Biochemist: The target is UPF0102 protein B6I35_08590, from Chloroflexota: MSKSRKGLGRLGEELAARKLEAMGYHIHERNWRCPLGEVDIVAKDGDVLAFVEVKTRRGRQFGTPEEAITPAKQTKLIDLAATYVQENDWPGDWRIDVAAVELTSGGKLLRLNIIKNAVGEC

The starting binder is a nanobody of 118 residues: EVQLVESGGGLVQPGRSLTLSCAASGFPVSENLMGWYRQAPGKQRELVAAIIEGRTAYADSVKGRFTISRDNAKNSIYLQMNSLRPEDTALYYCAALVITPGPDYDYWGQGTQVTVSS

This is the structural model for those sequences.
């Protein structure tokens, strides 16, 4: 169990959740876990179930446009989403979104973007 | 017009307590992320505590000693600071973050000084 980094890292997840709600999503799960791993946020965007990966960056970093998710992580997120869908008998569409959160080292928000349907894009 | 006005700072001895207050106007504290930040001389401003809905977050350096709270009727937030240490000496700012579907907005108070010294 990590200590200090999880406290400030939780701020990124809280900011992401608030942004999703402001955009009309309805949060269903936070930090949902299964034997395969963890999904940061599970939320409905209308009739679509969104699995949201929160990516938080702090301090001075050269920014590219939204940081890409590695192929390995993409596969894992797909497997986690499929597991959730099966366990909950979700009958509708689903997708994977990214919440990109950029903070100063002191925790001030610099940028907060939601990238819909982020897995498989590029 | 959005305003955040801090009060309650002062000079205190190590081990003592202070309560900071932040009165907000122009928006409801109950609907927004509210927080306390501090800036010590020669250092960058850092988050001390945040509150949104019924959830709170604290910097590790103050966890267990500081408590953030909200009074919706007075449209105010507070920071209860117990077991104060010299390293808590800083200018303390109240902040609000208003998140929208589009741009996000942050608002800051003028700050209230806390000095912890023998």
């Amino acid at each position: 169990m990590s200590k200090s980094r999880k406290g400030l890292g939780r701020l990124g997840e809280e900011l992401a959740a608030r942004k999703l709600e402001a955009m009309g999503y309805h949060i269903h799960e936070r930090n949902w876990r299964c034997p395969l791993g963890e999904v940061d946020i599970v939320a409905k965007d209308g009739d679509v179930l969104a699995f949201v990966e929160v990516k938080t960056r702090r301090g001075r970093q050269f920014g590219t446009p939204e940081e890409a998710i590695t192929p390995a992580k993409q596969t894992k997120l797909i497997d986690l989403a499929a597991t959730y869908v099966q366990e909950n008998d979700w009958p509708g569409d689903w997708r994977i979104d990214v919440a990109a959160v950029e903070l100063t080292s002191g925790g001030k928000l610099l940028r907060l973007n939601i990238i819909k349907n982020a897995v498989g894009e590029c | 017009e959005v305003q955040l006005v801090e009060s309650g700072g002062g000079l205190v001895q190590p081990g003592r307590s202070l309560t900071l207050s932040c009165a907000a106007s122009g928006f409801p504290v109950s609907e927004n992320l509210m927080g306390w930040y501090r800036q010590a001389p020669g250092k960058q401003r850092e988050l001390v505590a945040a509150i949104i809905e019924g959830r709170t977050a604290y910097a590790d350096s103050v966890k267990g000693r500081f408590t953030i709270s909200r009074d919706n009727a007075k449209n105010s937030i507070y920071l209860q600071m117990n077991s104060l240490r010299p390293e808590d000496t800083a200018l303390y700012y109240c902040a609000a973050l208003v998140i929208t579907p589009g741009p996000d907005y942050d608002y800051w108070g003028q700050g209230t000084q806390v000095t912890v010294s023998s």

Where do they meet?

Structural biologist: Mainly along a target helix carrying L8, E14, R18, K19 and A22, and a target loop running from S105 to L110. The binder's CDR1 and CDR2 face the helix, its framework reaches the loop, and CDR3 touches both. Numbering is sequential along each chain and follows no antibody scheme. All the structures and outcomes here are computed predictions, untested by experiment.

Biochemist: The first trial is G102→A, in the binder's CDR3. Does it tend to improve or spoil binding?

Structural biologist: It is predicted to spoil it badly. The G102 backbone hydrogen-bonds to target K19, and with alanine there the binder has no reliable placement. Glycine allows backbone shapes that other residues resist, so the loop may need that freedom. The start remains the working design.

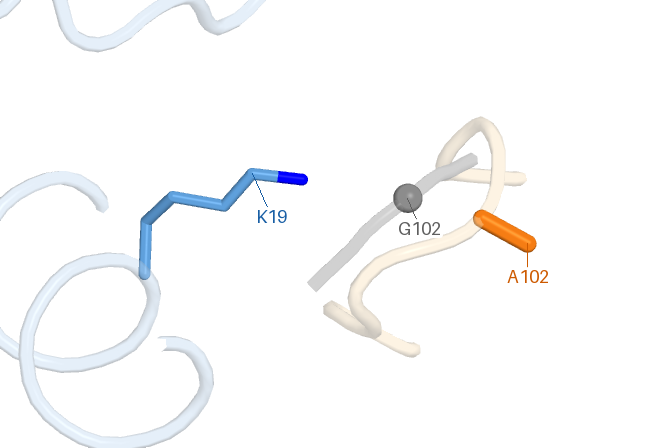
G102→A near target K19, laid onto the earlier pose, with the old side chain gray, the new one orange and target residues blue. Here and below, any dashes link polar atoms that lie close in one sampled model; the text goes by what most predictions agree on, which may be fewer bonds.

Biochemist: Is the version with G54→R in CDR2 and D106→E in CDR3 a better binder than the working design?

Structural biologist: Yes, it is predicted to be better, and both mutations carry forward. D106 forms a salt bridge with target K108, whereas the longer E106 lies against K108 and L109 and hydrogen-bonds to the L109 backbone. Position 54 has no lasting contact either way.

The pose also shifts. Binder L33 meets target L15 and binder Y37 engages L109, while the binder loses its hydrogen bonds from Q44 to S105 and L47 to G106, and its salt bridge from R55 to E14. Better packing around the leucines may outweigh those losses, but neither mutation can take the credit alone.

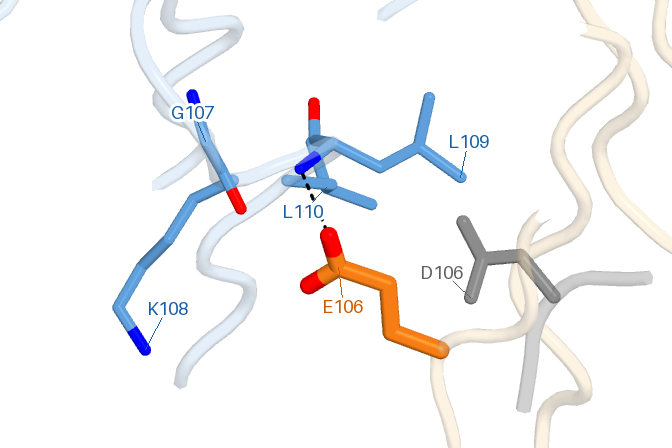
D106→E beside target G107, K108, L109 and L110.

Biochemist: Does A57→E, in CDR2, undermine what the working design does well?

Structural biologist: No, it keeps pace in the predictions. Alanine rests on target L8 and L11. Glutamate keeps L8, hydrogen-bonds to its backbone and forms a salt bridge with target R58, but leaves L11. The trade appears even, and the working design stays as it is.

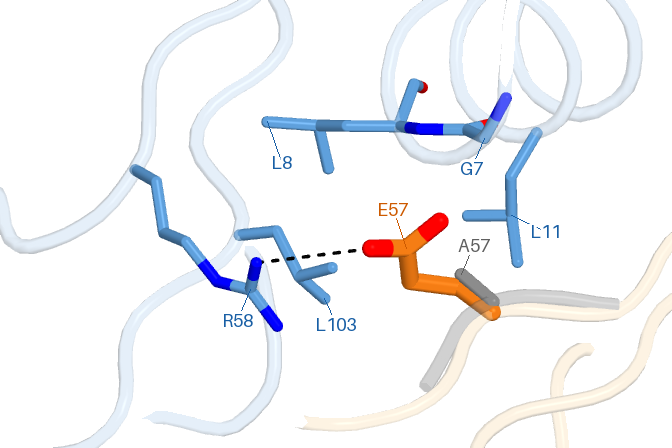
A57→E among target G7, L8, L11, R58 and L103.

Biochemist: Where does I99→D, in CDR3, land relative to the working design?

Structural biologist: Far below it in predicted binding. I99 leans on target K19, and the aspartate variant finds no dependable pose. An acid might seem a natural partner for lysine, but lysine also has a long hydrocarbon stem, which is probably what isoleucine uses.

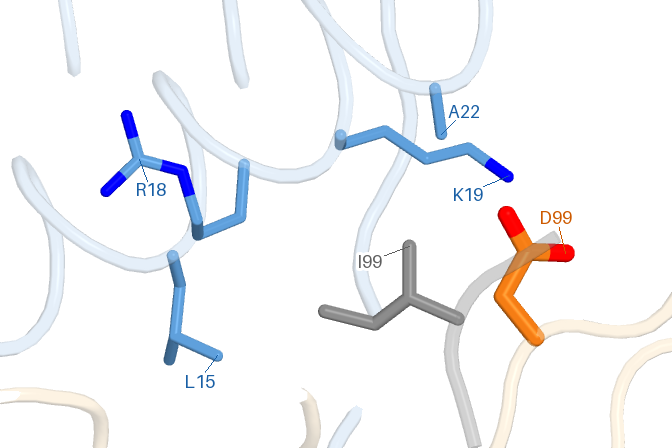
I99→D, laid onto the earlier pose, with target L15, R18, K19 and A22.

Biochemist: With P28→T in CDR1 and I52→F in CDR2, which way does binding move, if at all?

Structural biologist: No change is predicted, so neither is kept. Position 28 makes no consistent contact before or after. I52 sits against target L11, E14, L15 and R18, and phenylalanine keeps all but L11. This patch seems to accept a larger hydrophobic group.

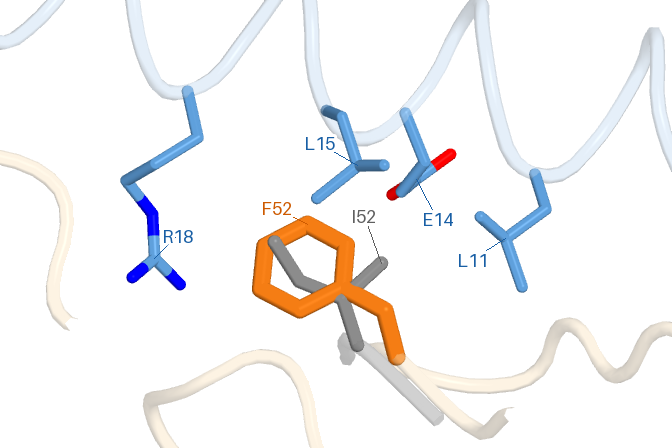
I52→F against target L11, E14, L15 and R18.

Biochemist: Do A59→K in CDR2 and D104→V in CDR3 improve or spoil binding?

Structural biologist: They seem to do neither, as modelled. A59 only grazes target R58, and lysine finds no steady partner. Valine gives up D104's salt bridge with target K19 and settles against L109 and L112. The pose shifts, moving binder Y37 from target L109 back to G107. Gains and losses may cancel, and the working design is unchanged.

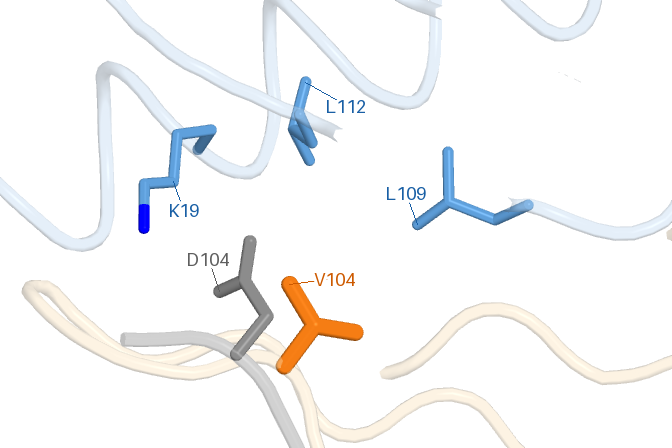
D104→V with target K19, L109 and L112.

Biochemist: Is the A57→D version a better binder?

Structural biologist: No, the predictions put them on par. Like glutamate, aspartate keeps target L8 and pairs with R58 while losing L11. The hydrogen bond from binder D60 to target S4 also goes. An added salt bridge again brings no net benefit, perhaps because charged groups must shed water to pair. The mutation is not kept.

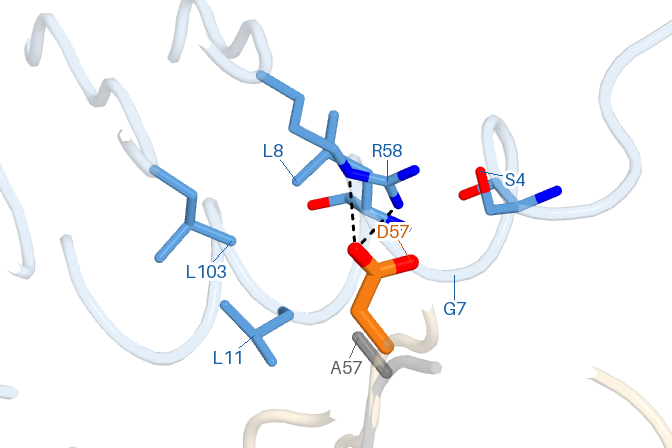
A57→D among target S4, G7, L8, L11, R58 and L103.

Biochemist: Does Y58→Q, in the binder's CDR2, undermine the working design?

Structural biologist: No, its computed binding keeps pace. Tyrosine only brushes target S4 and R58, and glutamine holds no contact. The bond from binder D60 to target S4 disappears here too, which suggests it contributes little. Y58 stays.

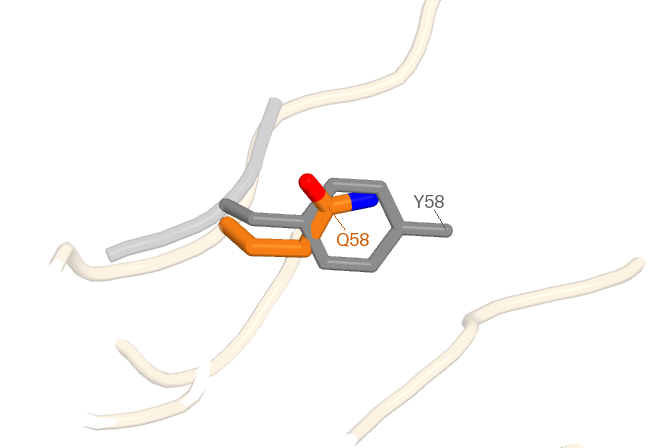
Y58→Q, with no target residue close enough to be drawn.

Biochemist: Where does E106→M land?

Structural biologist: On par in the predictions, so E106 stays. Methionine still lies along target K108 but loses the packing and backbone hydrogen bond with L109. That hydrogen bond therefore looks dispensable, and a long side chain against K108 may be enough.

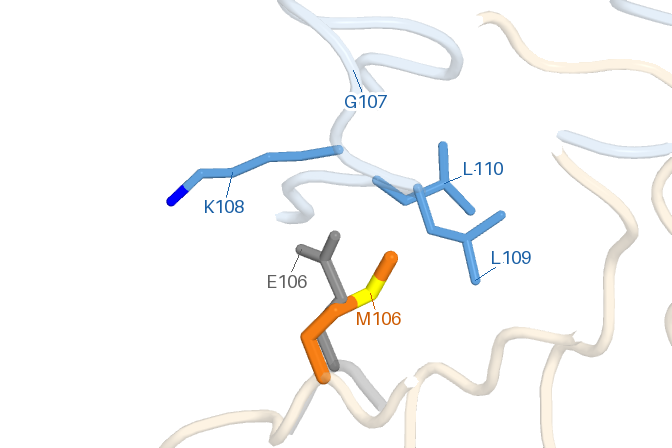
E106→M beside target G107, K108, L109 and L110.

Biochemist: For I52→H together with I99→K, what is the direction of any change?

Structural biologist: Steeply downward for predicted binding, with no trustworthy pose. Both isoleucines lie on the target helix, I52 around L15 and I99 at K19. Polar replacements probably suit that surface poorly, and lysine brings positive charge toward K19, though the trial cannot separate the two effects.

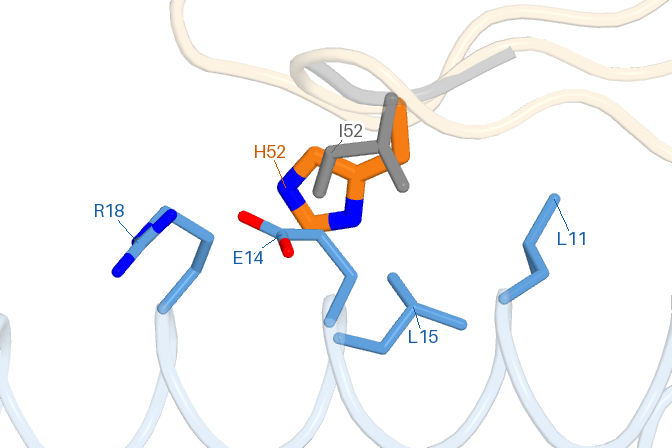
I52→H, laid onto the earlier pose, with target L11, E14, L15 and R18.

Biochemist: Does I99→W tend to improve or spoil binding?

Structural biologist: It is expected to spoil it severely. Isoleucine fits against target K19, while the tryptophan variant cannot be placed with confidence. Hydrophobic character alone seems insufficient here, and the big ring may simply lack room.

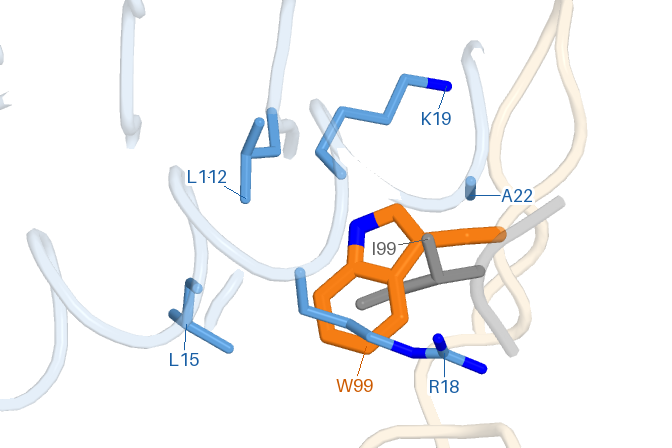
I99→W with target L15, R18, K19, A22 and L112.

Biochemist: Is the version with R55→V and A57→E, both in CDR2, a better binder?

Structural biologist: Yes, it is the better predicted binder and becomes the working design. R55 lies against target R10, L11 and E14, with its positive charge close to that of R10. Valine covers the same residues without the charge. Position 57 goes from touching target L8 and L11 to G7 and L8. Since A57→E alone makes no clear difference, relief of repulsion at 55 is the likelier cause, although the mutations could cooperate.

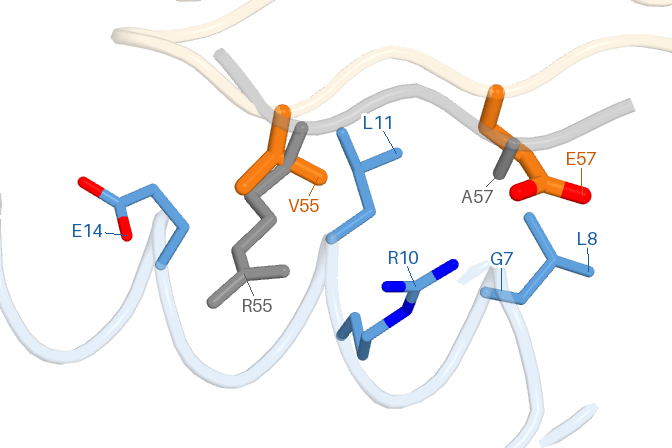
R55→V and A57→E with target G7, L8, R10, L11 and E14.

Biochemist: Do E53→D in CDR2 and G102→D undermine this working design?

Structural biologist: Yes, they are predicted to undermine it. Either acid at 53 sits against target E14, so like charges remain neighbours. D102 loses glycine's backbone hydrogen bond and scarcely reaches target K19, which now bonds to the backbone of binder P101. Losing glycine is a plausible cause, given G102→A, but it is not isolated here.

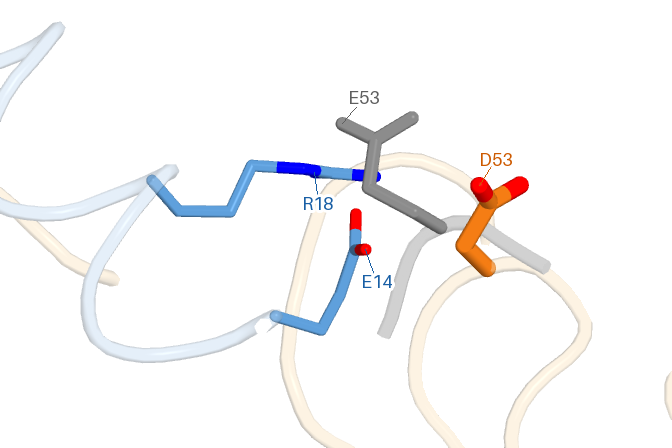
E53→D beside target E14 and R18.

Biochemist: Where does the variant with I52→V and I99→P land?

Structural biologist: Far below the working design, as computed. Valine keeps target E14 and L15 but exchanges R18 for L11. I99 now spans target L15, R18 and K19, whereas proline reaches only K19. Both positions thus let go of R18, and proline may also distort CDR3. Either mutation could contribute.

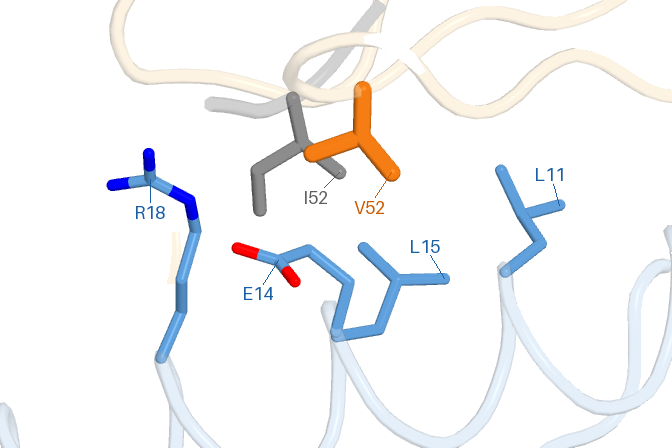
I52→V against target L11, E14, L15 and R18.

Biochemist: Which way, if any, does E53→R move binding?

Structural biologist: Upward: predicted binding improves, and R53 joins the working design. Glutamate puts a negative charge next to target E14. Arginine forms salt bridges with E14 and E21 and lies along E14 and R18. Turning repulsion into attraction apparently outweighs being near the positive R18.

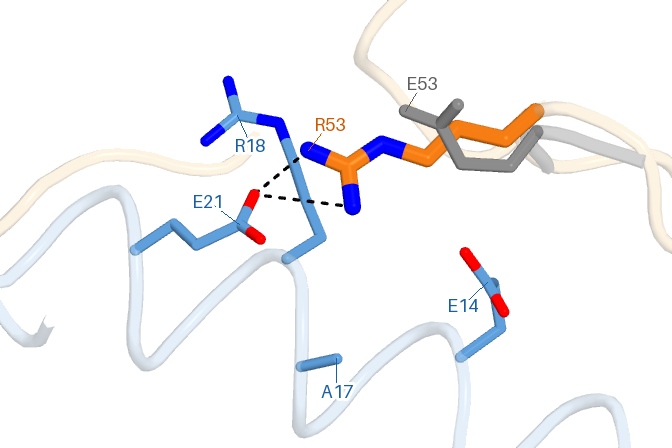
E53→R with target E14, A17, R18 and E21.

Biochemist: Do A96→F and P101→V, both in CDR3, improve or spoil binding?

Structural biologist: They spoil it greatly in the predictions. Position 96 only skims target L109 with either side chain. P101 rests on target A22, while valine moves to M23. Binder E31 loses its salt bridge to R18, and binder D104 its packing on K19. A change in CDR3 shape could explain this, but the contacts do not show which mutation is responsible.

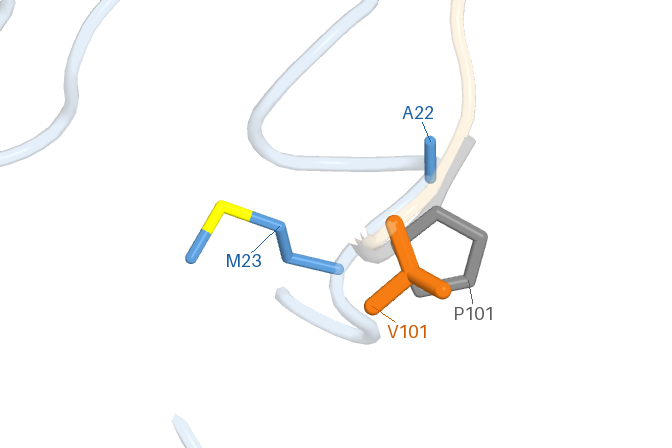
P101→V beside target A22 and M23.

Biochemist: Is the version with R53→S and A96→G a better binder?

Structural biologist: No, it is predicted to be poorer. Serine hardly reaches target E14, and the salt bridges to E14 and E21 vanish. Position 96 stays at the fringe of target L109, and binder I52 loses L15. This fits a useful role for arginine, though glycine may also loosen CDR3.

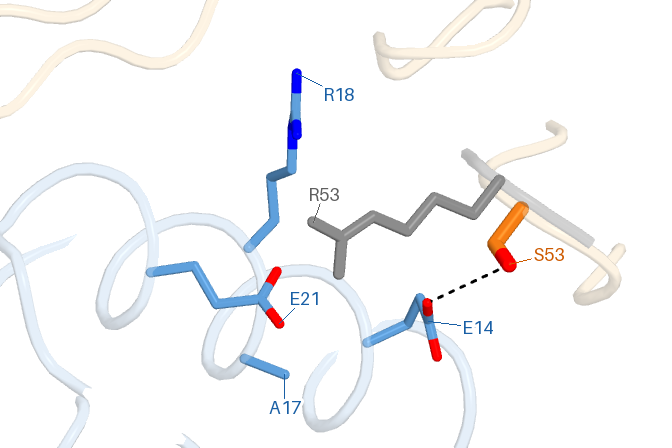
R53→S with target E14, A17, R18 and E21.

Biochemist: Do I52→R and E106→D undermine the working design?

Structural biologist: Yes, heavily, according to the predictions, and no credible pose emerges. The mutations replace the isoleucine lying on target E14, L15 and R18 and shorten the side chain that reaches L109. Aspartate at 106 is compatible with the starting pose, so I suspect the arginine beside R18, but that is an inference.

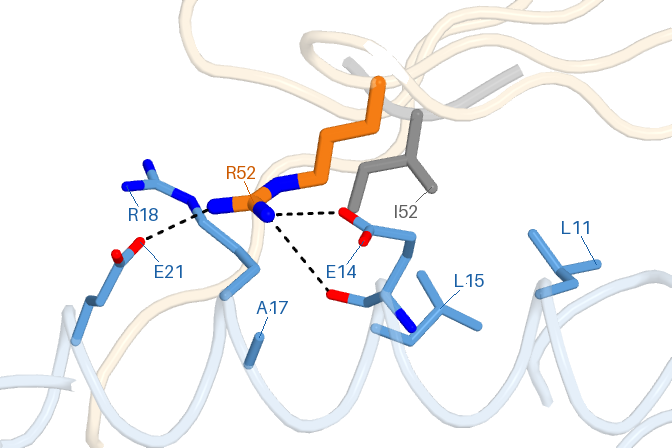
I52→R with target L11, E14, L15, A17, R18 and E21.

Biochemist: Which design is best overall?

Structural biologist: The one carrying E53→R, G54→R, R55→V, A57→E and D106→E. Its predicted binding is far better than the start's, and its interface is modelled with confidence.

Its sequence is: EVQLVESGGGLVQPGRSLTLSCAASGFPVSENLMGWYRQAPGKQRELVAAIIRRVTEYADSVKGRFTISRDNAKNSIYLQMNSLRPEDTALYYCAALVITPGPDYEYWGQGTQVTVSS

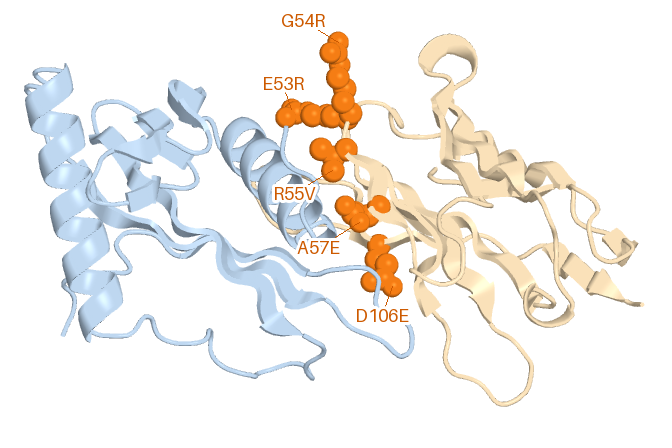
The whole final complex, with the target pale blue, the binder pale orange and side chains that differ from the start as orange spheres.

Biochemist: So what does this target want from a binder?

Structural biologist: Along the helix, the predictions favor hydrophobic packing with well-matched charges around it. In CDR2, that means isoleucine or phenylalanine at 52, arginine at 53 facing target E14 and E21, and an uncharged residue such as valine at 55 beside target R10. In CDR3, they favor keeping I99, P101 and G102, which fit around target R18, K19 and A22.

At the target loop, they favor surrounding L109 with binder L33, Y37, L97 and W108, with a long side chain such as glutamate or methionine at 106 against K108. Binder positions 28, 57, 58, 59 and 104 tolerate the substitutions tried.

They disfavor charged or very bulky residues at 99 and replacing the glycine at 102. Polar residues at 52, proline at 99 and the pairing of F96 with V101 also look risky, although that evidence comes only from combined mutations.